# Substitutions in a nanobody against a phasin domain-containing protein

The target was a phasin domain-containing protein from Actinomycetes.

Target sequence: MTSTDSTPAGGVDLEAVTQRVRDLSEQVVAQAKKNGLTFLEGYERVLKQMLDLEEQAAKGTGQDWATTLAATHANFVRESSEVFLGAVKNQLKS

Starting nanobody, numbered sequentially along the chain: QVQLVESGGGLVQAGGSLRLSCAASGFTVSDAATHWYRQAPGKEREWVAAIYAYVPGPHYADSVKGRFTISRDNAKNTVYLQMNSLKPEDTAVYYCNVKIYRAGSGPEEYWGQGTQVTVSS

Predicted complex (target, then binder):
Amino acid sequence: MTSTDSTPAGGVDLEAVTQRVRDLSEQVVAQAKKNGLTFLEGYERVLKQMLDLEEQAAKGTGQDWATTLAATHANFVRESSEVFLGAVKNQLKS
Amino acid sequence: QVQLVESGGGLVQAGGSLRLSCAASGFTVSDAATHWYRQAPGKEREWVAAIYAYVPGPHYADSVKGRFTISRDNAKNTVYLQMNSLKPEDTAVYYCNVKIYRAGSGPEEYWGQGTQVTVSS
């Protein structure tokens, strides 16, 4: 008695299971990217506050050289971090 | 008093070119960070390009690299966005945005009024 049955035994559709795993994996990756974006936005807020404090502290010394140095450093950090973090955020959105 | 006046927008056929201008008064453009943003109807505002005071080089969104060029003319105190090989998806209101650095108080942000760019197919 020989019988060949091409229908999957037990009612499991391997193609449907594979697609569900793929869909779940995509959801996990999407959530991880969203969490990363939220973290970077928080980091940017903290960085802004720290740089503003640096400039305020230097201005509080009453020394023009300290004010100029702190502003130059803070503005360089603001611009370079924007470039770097912009690139990272772009990767997280793709 | 800081003022930003965008100009140069208009209607152009696909493949065409436009140059947008952001004329500034009340500050020196070489001492500021300037960005171009755009917003198409029903969409969120999208960053396009930037030119900075403290770091080198212009920077561009991937969607416009190779087609758009941001530049500064210090004598005219104006920032430009040269837009070549325009596509219908470039249709939007374009805004210039500046961050002006004030010693001891951090950057102050200003926006222009916007200029409409329409690219017909």
């Amino acid at each position: 008695m020989t019988s060949t049955d091409s229908t999957p035994a037990g009612g499991v559709d391997l193609e449907a299971v594979t697609q569900r795993v793929r869909d779940l994996s995509e959801q996990v990756v999407a959530q991880a990217k969203k969490n990363g974006l939220t973290f970077l936005e928080g980091y940017e807020r903290v960085l802004k506050q720290m740089l503003d404090l640096e400039e305020q502290a230097a201005k509080g010394t009453g020394q023009d050289w300290a004010t100029t140095l702190a502003a130059t450093h803070a503005n360089f950090v603001r611009e370079s971090s924007e470039v770097f973090l912009g690139a990272v955020k772009n990767q997280l959105k793709s | 008093q800081v003022q930003l006046v965008e100009s140069g927008g208009g209607l152009v056929q696909a493949g065409g070119s436009l140059r947008l201008s952001c004329a500034a008064s009340g500050f020196t453009v070489s001492d500021a960070a300037t960005h171009w943003y755009r917003q198409a109807p029903g969409k969120e505002r999208e960053w396009v390009a930037a030119i900075y005071a403290y770091v080198p080089g212009p920077h561009y969104a991937d969607s416009v690299k190779g087609r758009f060029t941001i530049s500064r003319d210090n004598a005219k105190n104006t920032v430009y966005l040269q837009m070549n090989s325009l596509k219908p998806e470039d249709t939007a209101v374009y805004y210039c945005n500046v961050k002006i650095y004030r010693a001891g108080s951090g950057p102050e942000e200003y926006w222009g009024q916007g200029t409409q760019v329409t690219v017909s197919s």

All structures and outcomes below were predicted rather than measured, and real binding may differ.

## H35N and V55I

In the starting nanobody, H35 of CDR1 hydrogen-bonded to target E82, while V55 of CDR2 lay against target F76, E79 and S80 and bonded to E79 through its backbone. The H35N and V55I mutant was predicted to bind far more weakly, so the start remained the baseline. No reliable complex emerged. Asparagine may have fallen short of E82, or isoleucine may have crowded the target helix.

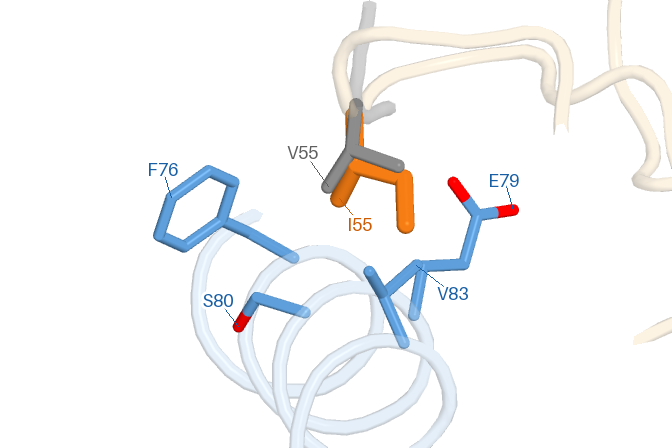
Binder V55I overlaid on the earlier pose, with the old side chain gray, the new one orange, and target F76, E79, S80 and V83 blue. Dashes in these pictures mark polar contacts in a single prediction; the text follows the consensus of the predictions, so the two can differ.

## Y52F and Y101D

Y52F altered a CDR2 ring touching target E79, E82 and V83, and Y101D replaced a CDR3 ring that met target N75 and E79 and hydrogen-bonded to the latter. Predicted binding was much weaker. F52 kept the same neighbors, but the nanobody shifted, and D101 formed a salt bridge with target R78 while approaching the like charge of target E55. The aspartate was the likelier cause.

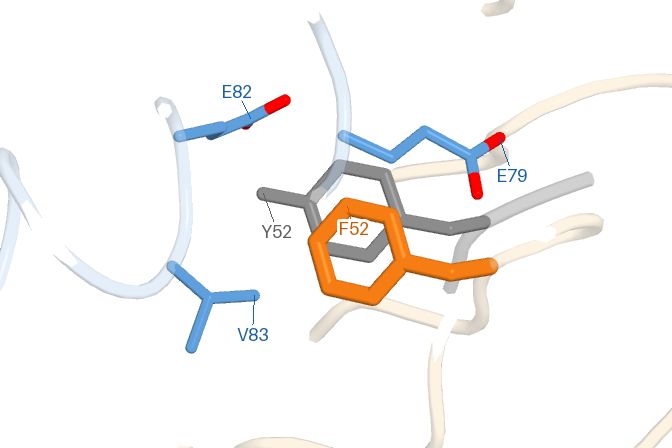
Binder Y52F beside target E79, E82 and V83.

## Y52N and Y54H

Y52N and Y54H replaced two CDR2 tyrosines. Y52 touched target E79, E82 and V83, while Y54 covered target T72, N75, F76 and E79, with hydrogen bonds to N75 and, through its backbone, E79. This mutant was predicted to bind more tightly and became the baseline.

H54 kept the packing and backbone bond but exchanged the N75 bond for another to E79, and N52 touched only E79. Binder A33 now met E79, and binder Y37 took over from H35 in hydrogen-bonding to E82. The smaller polar pair may have seated better around these glutamates, though neither substitution was tested alone.

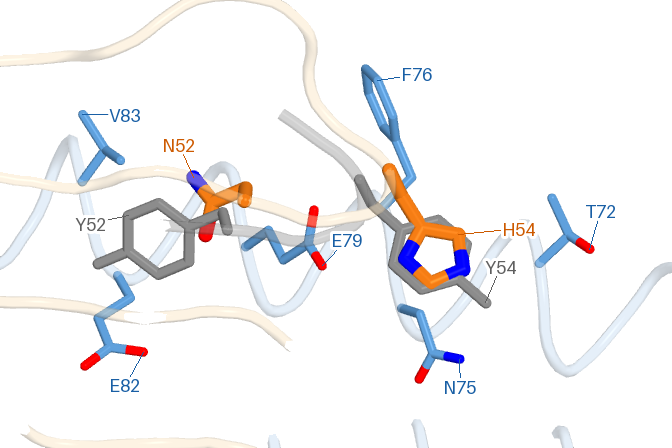
Binder Y54H and Y52N with target T72, N75, F76, E79, E82 and V83.

## H54Y and I100V

H54Y restored tyrosine where histidine bonded to target E79, and I100V changed a CDR3 residue with no lasting target contact. The pair was predicted to bind far more weakly than the new baseline. Y54 touched only target N75 and E79, and the backbone bonds from binder positions 53 to 55 to E79 disappeared, suggesting that the larger ring displaced the loop.

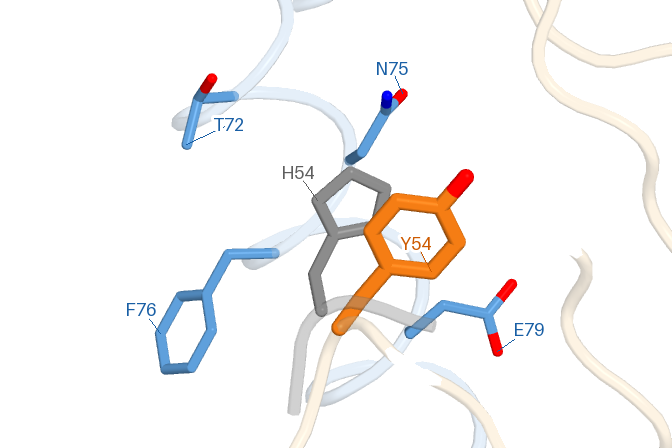
Binder H54Y with target T72, N75, F76 and E79.

## V55R and G106L

V55R replaced the valine resting on target F76, E79 and S80, while G106L enlarged a CDR3 glycine that only grazed target D52, E55 and R78. Much weaker binding was predicted, and the nanobody could not be placed with confidence. Arginine may have been too long for the valine's site despite the nearby acid, but the two effects were not separated.

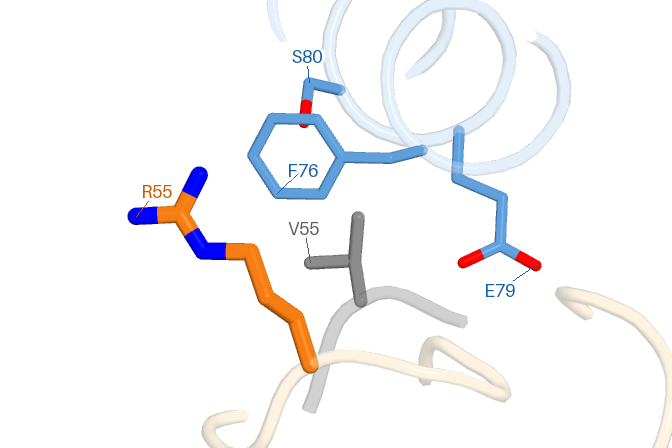
Binder V55R against target F76, E79 and S80.

## A33I and Y101H

A33I enlarged a CDR1 alanine touching target E79, and Y101H replaced the tyrosine lying on target N75 and E79. Together they weakened predicted binding sharply. In a shifted pose, I33 touched target E79 and E82, H101 moved to target K48 and R78, and binder H54 left target T72 and F76. Extra bulk at 33 or loss of the tyrosine's bond to E79 could have driven the movement.

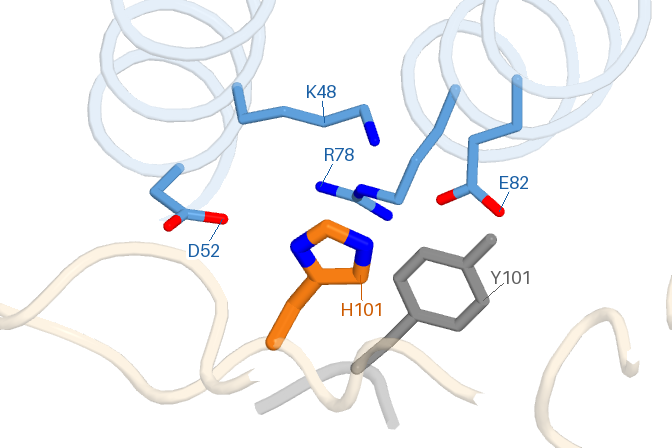
Binder Y101H, with the old binder overlaid on the new pose, near target K48, D52, R78 and E82.

## H54K and V55Q

H54K and V55Q put flexible polar side chains in place of the CDR2 pair that shared target F76 and E79. The mutant was expected to bind far more weakly. Its placement was uncertain, so no new contacts could be assigned. A charge complementary to E79 apparently could not make up for the compact shapes of histidine and valine.

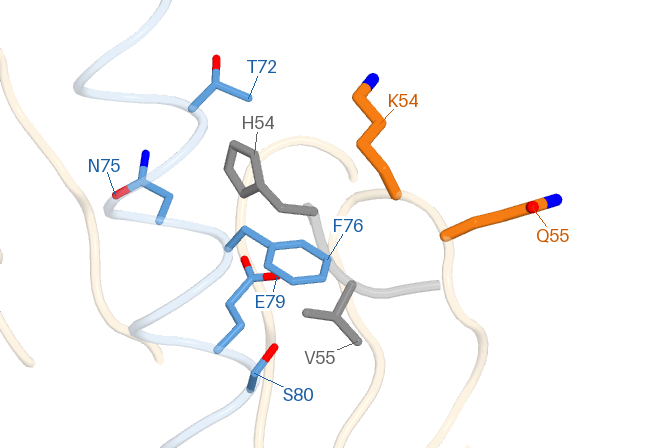
Binder H54K and V55Q overlaid on the earlier pose, with target T72, N75, F76, E79 and S80.

## H54F and V55P

H54F and V55P changed the same pair, both of which bonded to target E79 through the backbone. Predicted binding again fell steeply, with no dependable pose. Phenylalanine has no polar side-chain atoms and proline has no backbone NH, so each plausibly removed a hydrogen bond to the glutamate.

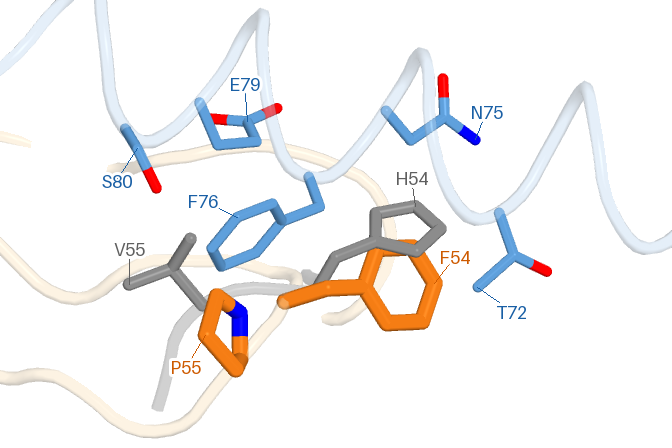
Binder H54F and V55P with target T72, N75, F76, E79 and S80.

## H35R and Y101E

H35R replaced the histidine resting against target E82, and Y101E the tyrosine bonded to target E79. This combination was predicted to bind much more weakly and gave no trustworthy structure. E79 may have repelled the new glutamate, while arginine may have been too large at position 35.

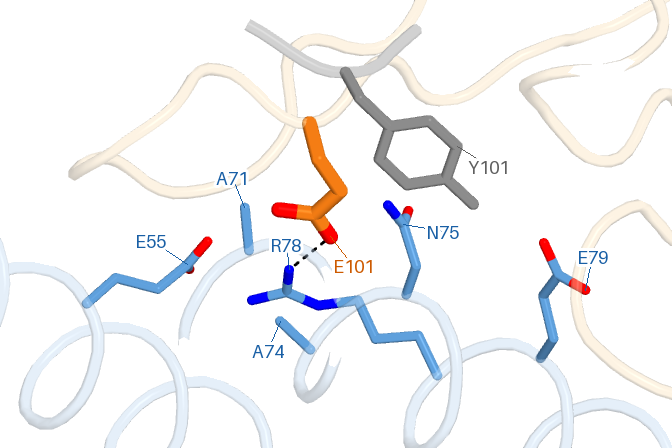
Binder Y101E among target E55, A71, A74, N75, R78 and E79.

## H54Y and A103D

H54Y, at the contact with target T72, N75, F76 and E79, was paired with A103D, at a CDR3 position without a steady partner. The prediction was for far weaker binding, and the pose was unresolved. A second loss involving H54Y pointed toward the tyrosine, although an added acid near this acidic surface could also have contributed.

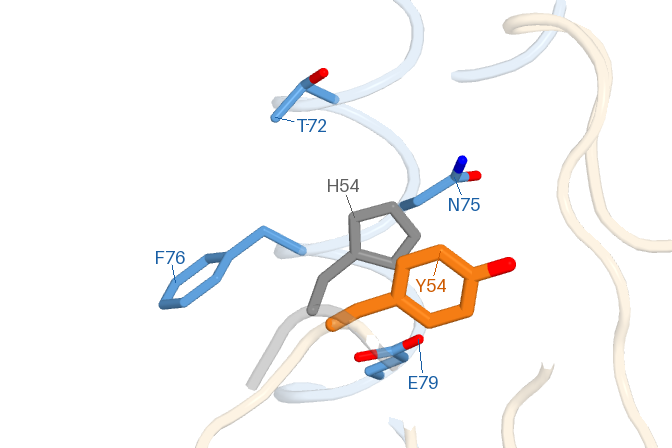
Binder H54Y overlaid on the earlier pose, with target T72, N75, F76 and E79.

## K99T and Y101R

In CDR3, K99T replaced a lysine salt-bridged to target E82, and Y101R the ring on target N75 and E79. Computed binding was much weaker. The nanobody moved, leaving T99 scarcely in contact with E82. R101 paired with that glutamate instead but lay near the positive target residues K48 and R78. The replacement bridge probably could not offset this repulsion and the lost packing.

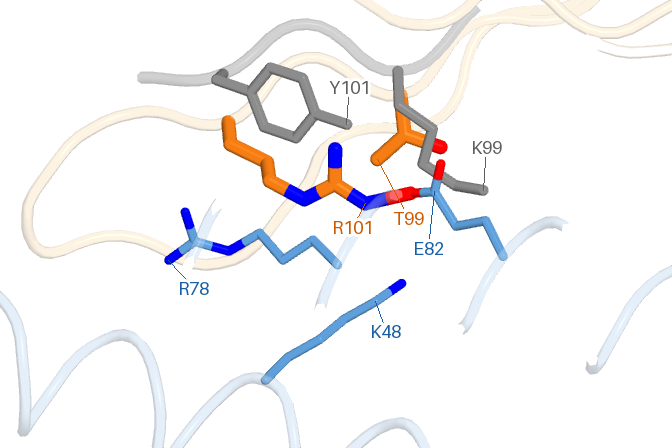
Binder Y101R and K99T, with the old binder overlaid on the new pose, near target K48, R78 and E82.

## A53K and G106L

A53K changed a CDR2 residue whose backbone bonded to target E79, and G106L the glycine that skimmed target D52, E55 and R78. Tighter binding was predicted, and both substitutions joined the baseline.

K53 kept the backbone bond, while L106 settled against target D52, E55 and Q56. The backbone of binder G104 gained a bond to target K59, although binder H54 lost target T72 and binder E44 approached the like-charged target E41. Leucine plausibly helped by covering the carbon portions of polar side chains, and lysine may have complemented the acidic surface. Their shares were not isolated.

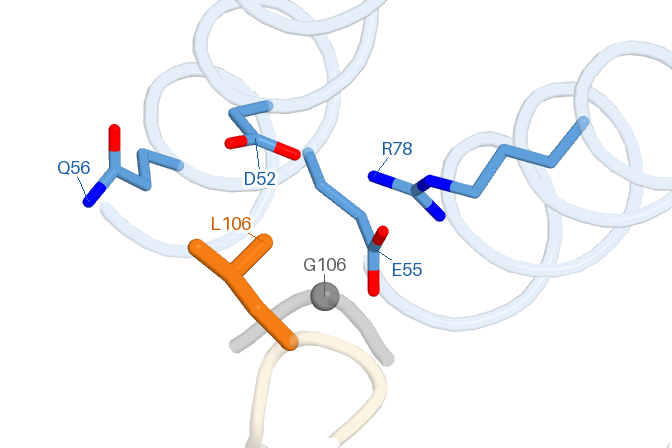
Binder G106L with target D52, E55, Q56 and R78.

## Y101N and L106I

Y101N shortened the residue on target N75 and E79, and L106I moved the branch point of the side chain on target D52, E55 and Q56. Against the updated baseline, the mutant was predicted to bind far more weakly. No convincing complex formed. Loss of the tyrosine fitted the earlier results, though a cost from isoleucine could not be excluded.

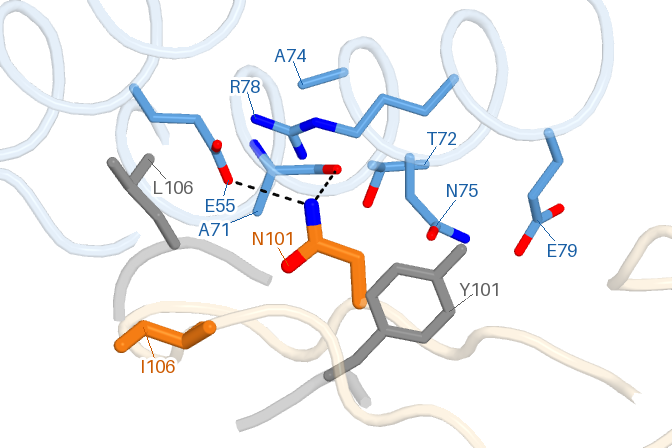
Binder Y101N and L106I with target E55, A71, T72, A74, N75, R78 and E79.

## N52Y and H54Y

N52Y and H54Y restored both original tyrosines, where asparagine touched target E79 and histidine hydrogen-bonded to it. Predicted binding weakened greatly. Y52 reached target E82 and V83 and bonded to E82, but Y54 made no side-chain bond to E79, and binder A33 and Y37 lost their contacts with the two glutamates. Fit around these acids seemed to matter more than broader aromatic contact.

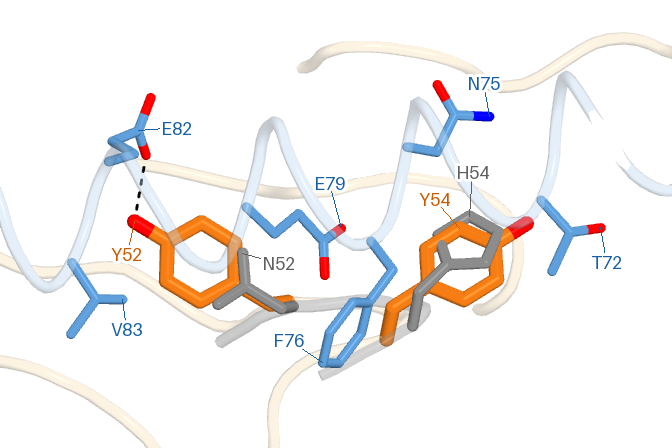
Binder H54Y and N52Y with target T72, N75, F76, E79, E82 and V83.

## N52L and L106F

N52L made the residue beside target E79 nonpolar, and L106F enlarged the one on target D52, E55 and Q56. The mutant was predicted to bind more weakly, though the loss was smaller than the earlier ones. F106 kept the same partners and L52 added target V83, but binder H35 replaced Y37 in bonding to target E82. That exchange also accompanied tyrosine at 52, suggesting that bulk there altered the seating.

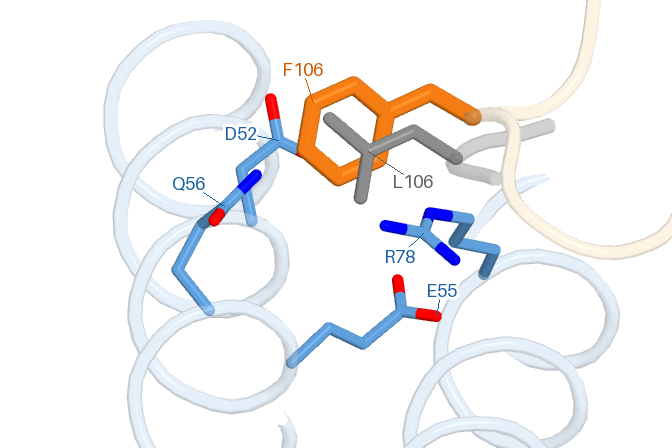
Binder L106F with target D52, E55, Q56 and R78.

## V55T and Y101K

V55T introduced a hydroxyl where valine met target F76, E79 and S80, and Y101K replaced the tyrosine bonded to target E79. Far weaker binding was expected, and no pose was well supported. Threonine may have been too polar beside F76, and lysine probably could not reproduce the ring's packing.

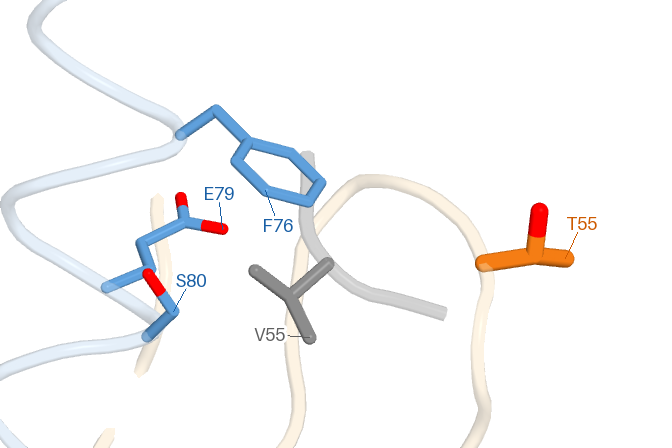
Binder V55T overlaid on the earlier pose, with target F76, E79 and S80.

## A33H and H35K

A33H and H35K altered the CDR1 residues touching target E79 and E82, respectively. This mutant was predicted to bind much more weakly. Without a reliable structure, contacts could not explain the loss, although crowding by either longer side chain was plausible.

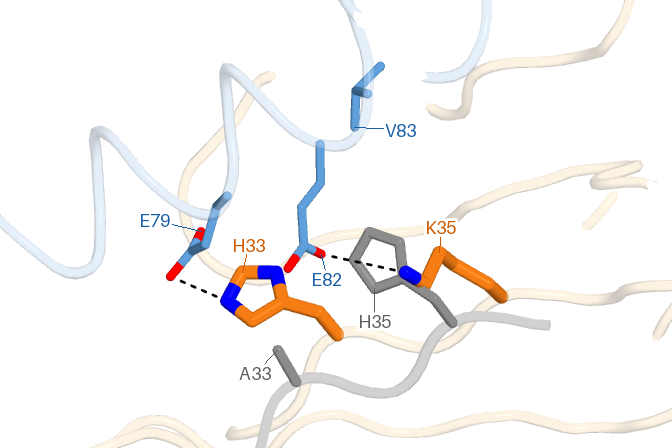
Binder H35K and A33H facing target E79, E82 and V83.

## The final design: Y52N, A53K, Y54H and G106L

The best design carried these four substitutions. It had a confidently modelled interface and was predicted to bind far more tightly than the start.

Final sequence: QVQLVESGGGLVQAGGSLRLSCAASGFTVSDAATHWYRQAPGKEREWVAAINKHVPGPHYADSVKGRFTISRDNAKNTVYLQMNSLKPEDTAVYYCNVKIYRAGSLPEEYWGQGTQVTVSS

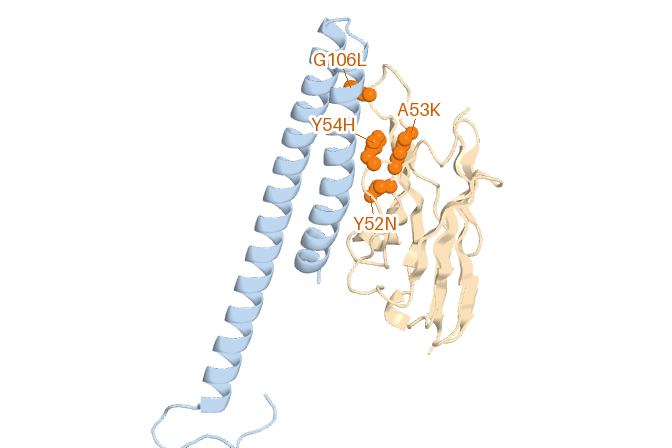
The whole final complex, with the target pale blue, the binder pale orange and the side chains that differ from the start as orange spheres.

The predictions favored a binder fitted closely around target E79 and E82. E79 was held by the backbone of binder positions 53 to 55 and by the side chains of H54 and Y101, while binder H35, Y37 and K99 met E82. CDR2 did best with a small polar residue at 52, histidine at 54 and a compact nonpolar valine at 55. In CDR3, the preferences were tyrosine at 101 and leucine at 106, the latter against target D52, E55 and Q56 and favored in combination with binder K53. Framework W47 extended the interface over target V83, G86 and A87.

The predictions disfavored mutants with extra bulk at binder positions 33 or 52, larger rings at 54, or any tested replacement of H35, V55 or Y101. Positive charge at those last three positions brought no rescue, despite the acidic surface. Because substitutions always came in pairs, these preferences were inferred from recurring patterns, which put shape and hydrogen bonding around the two glutamates ahead of charge alone.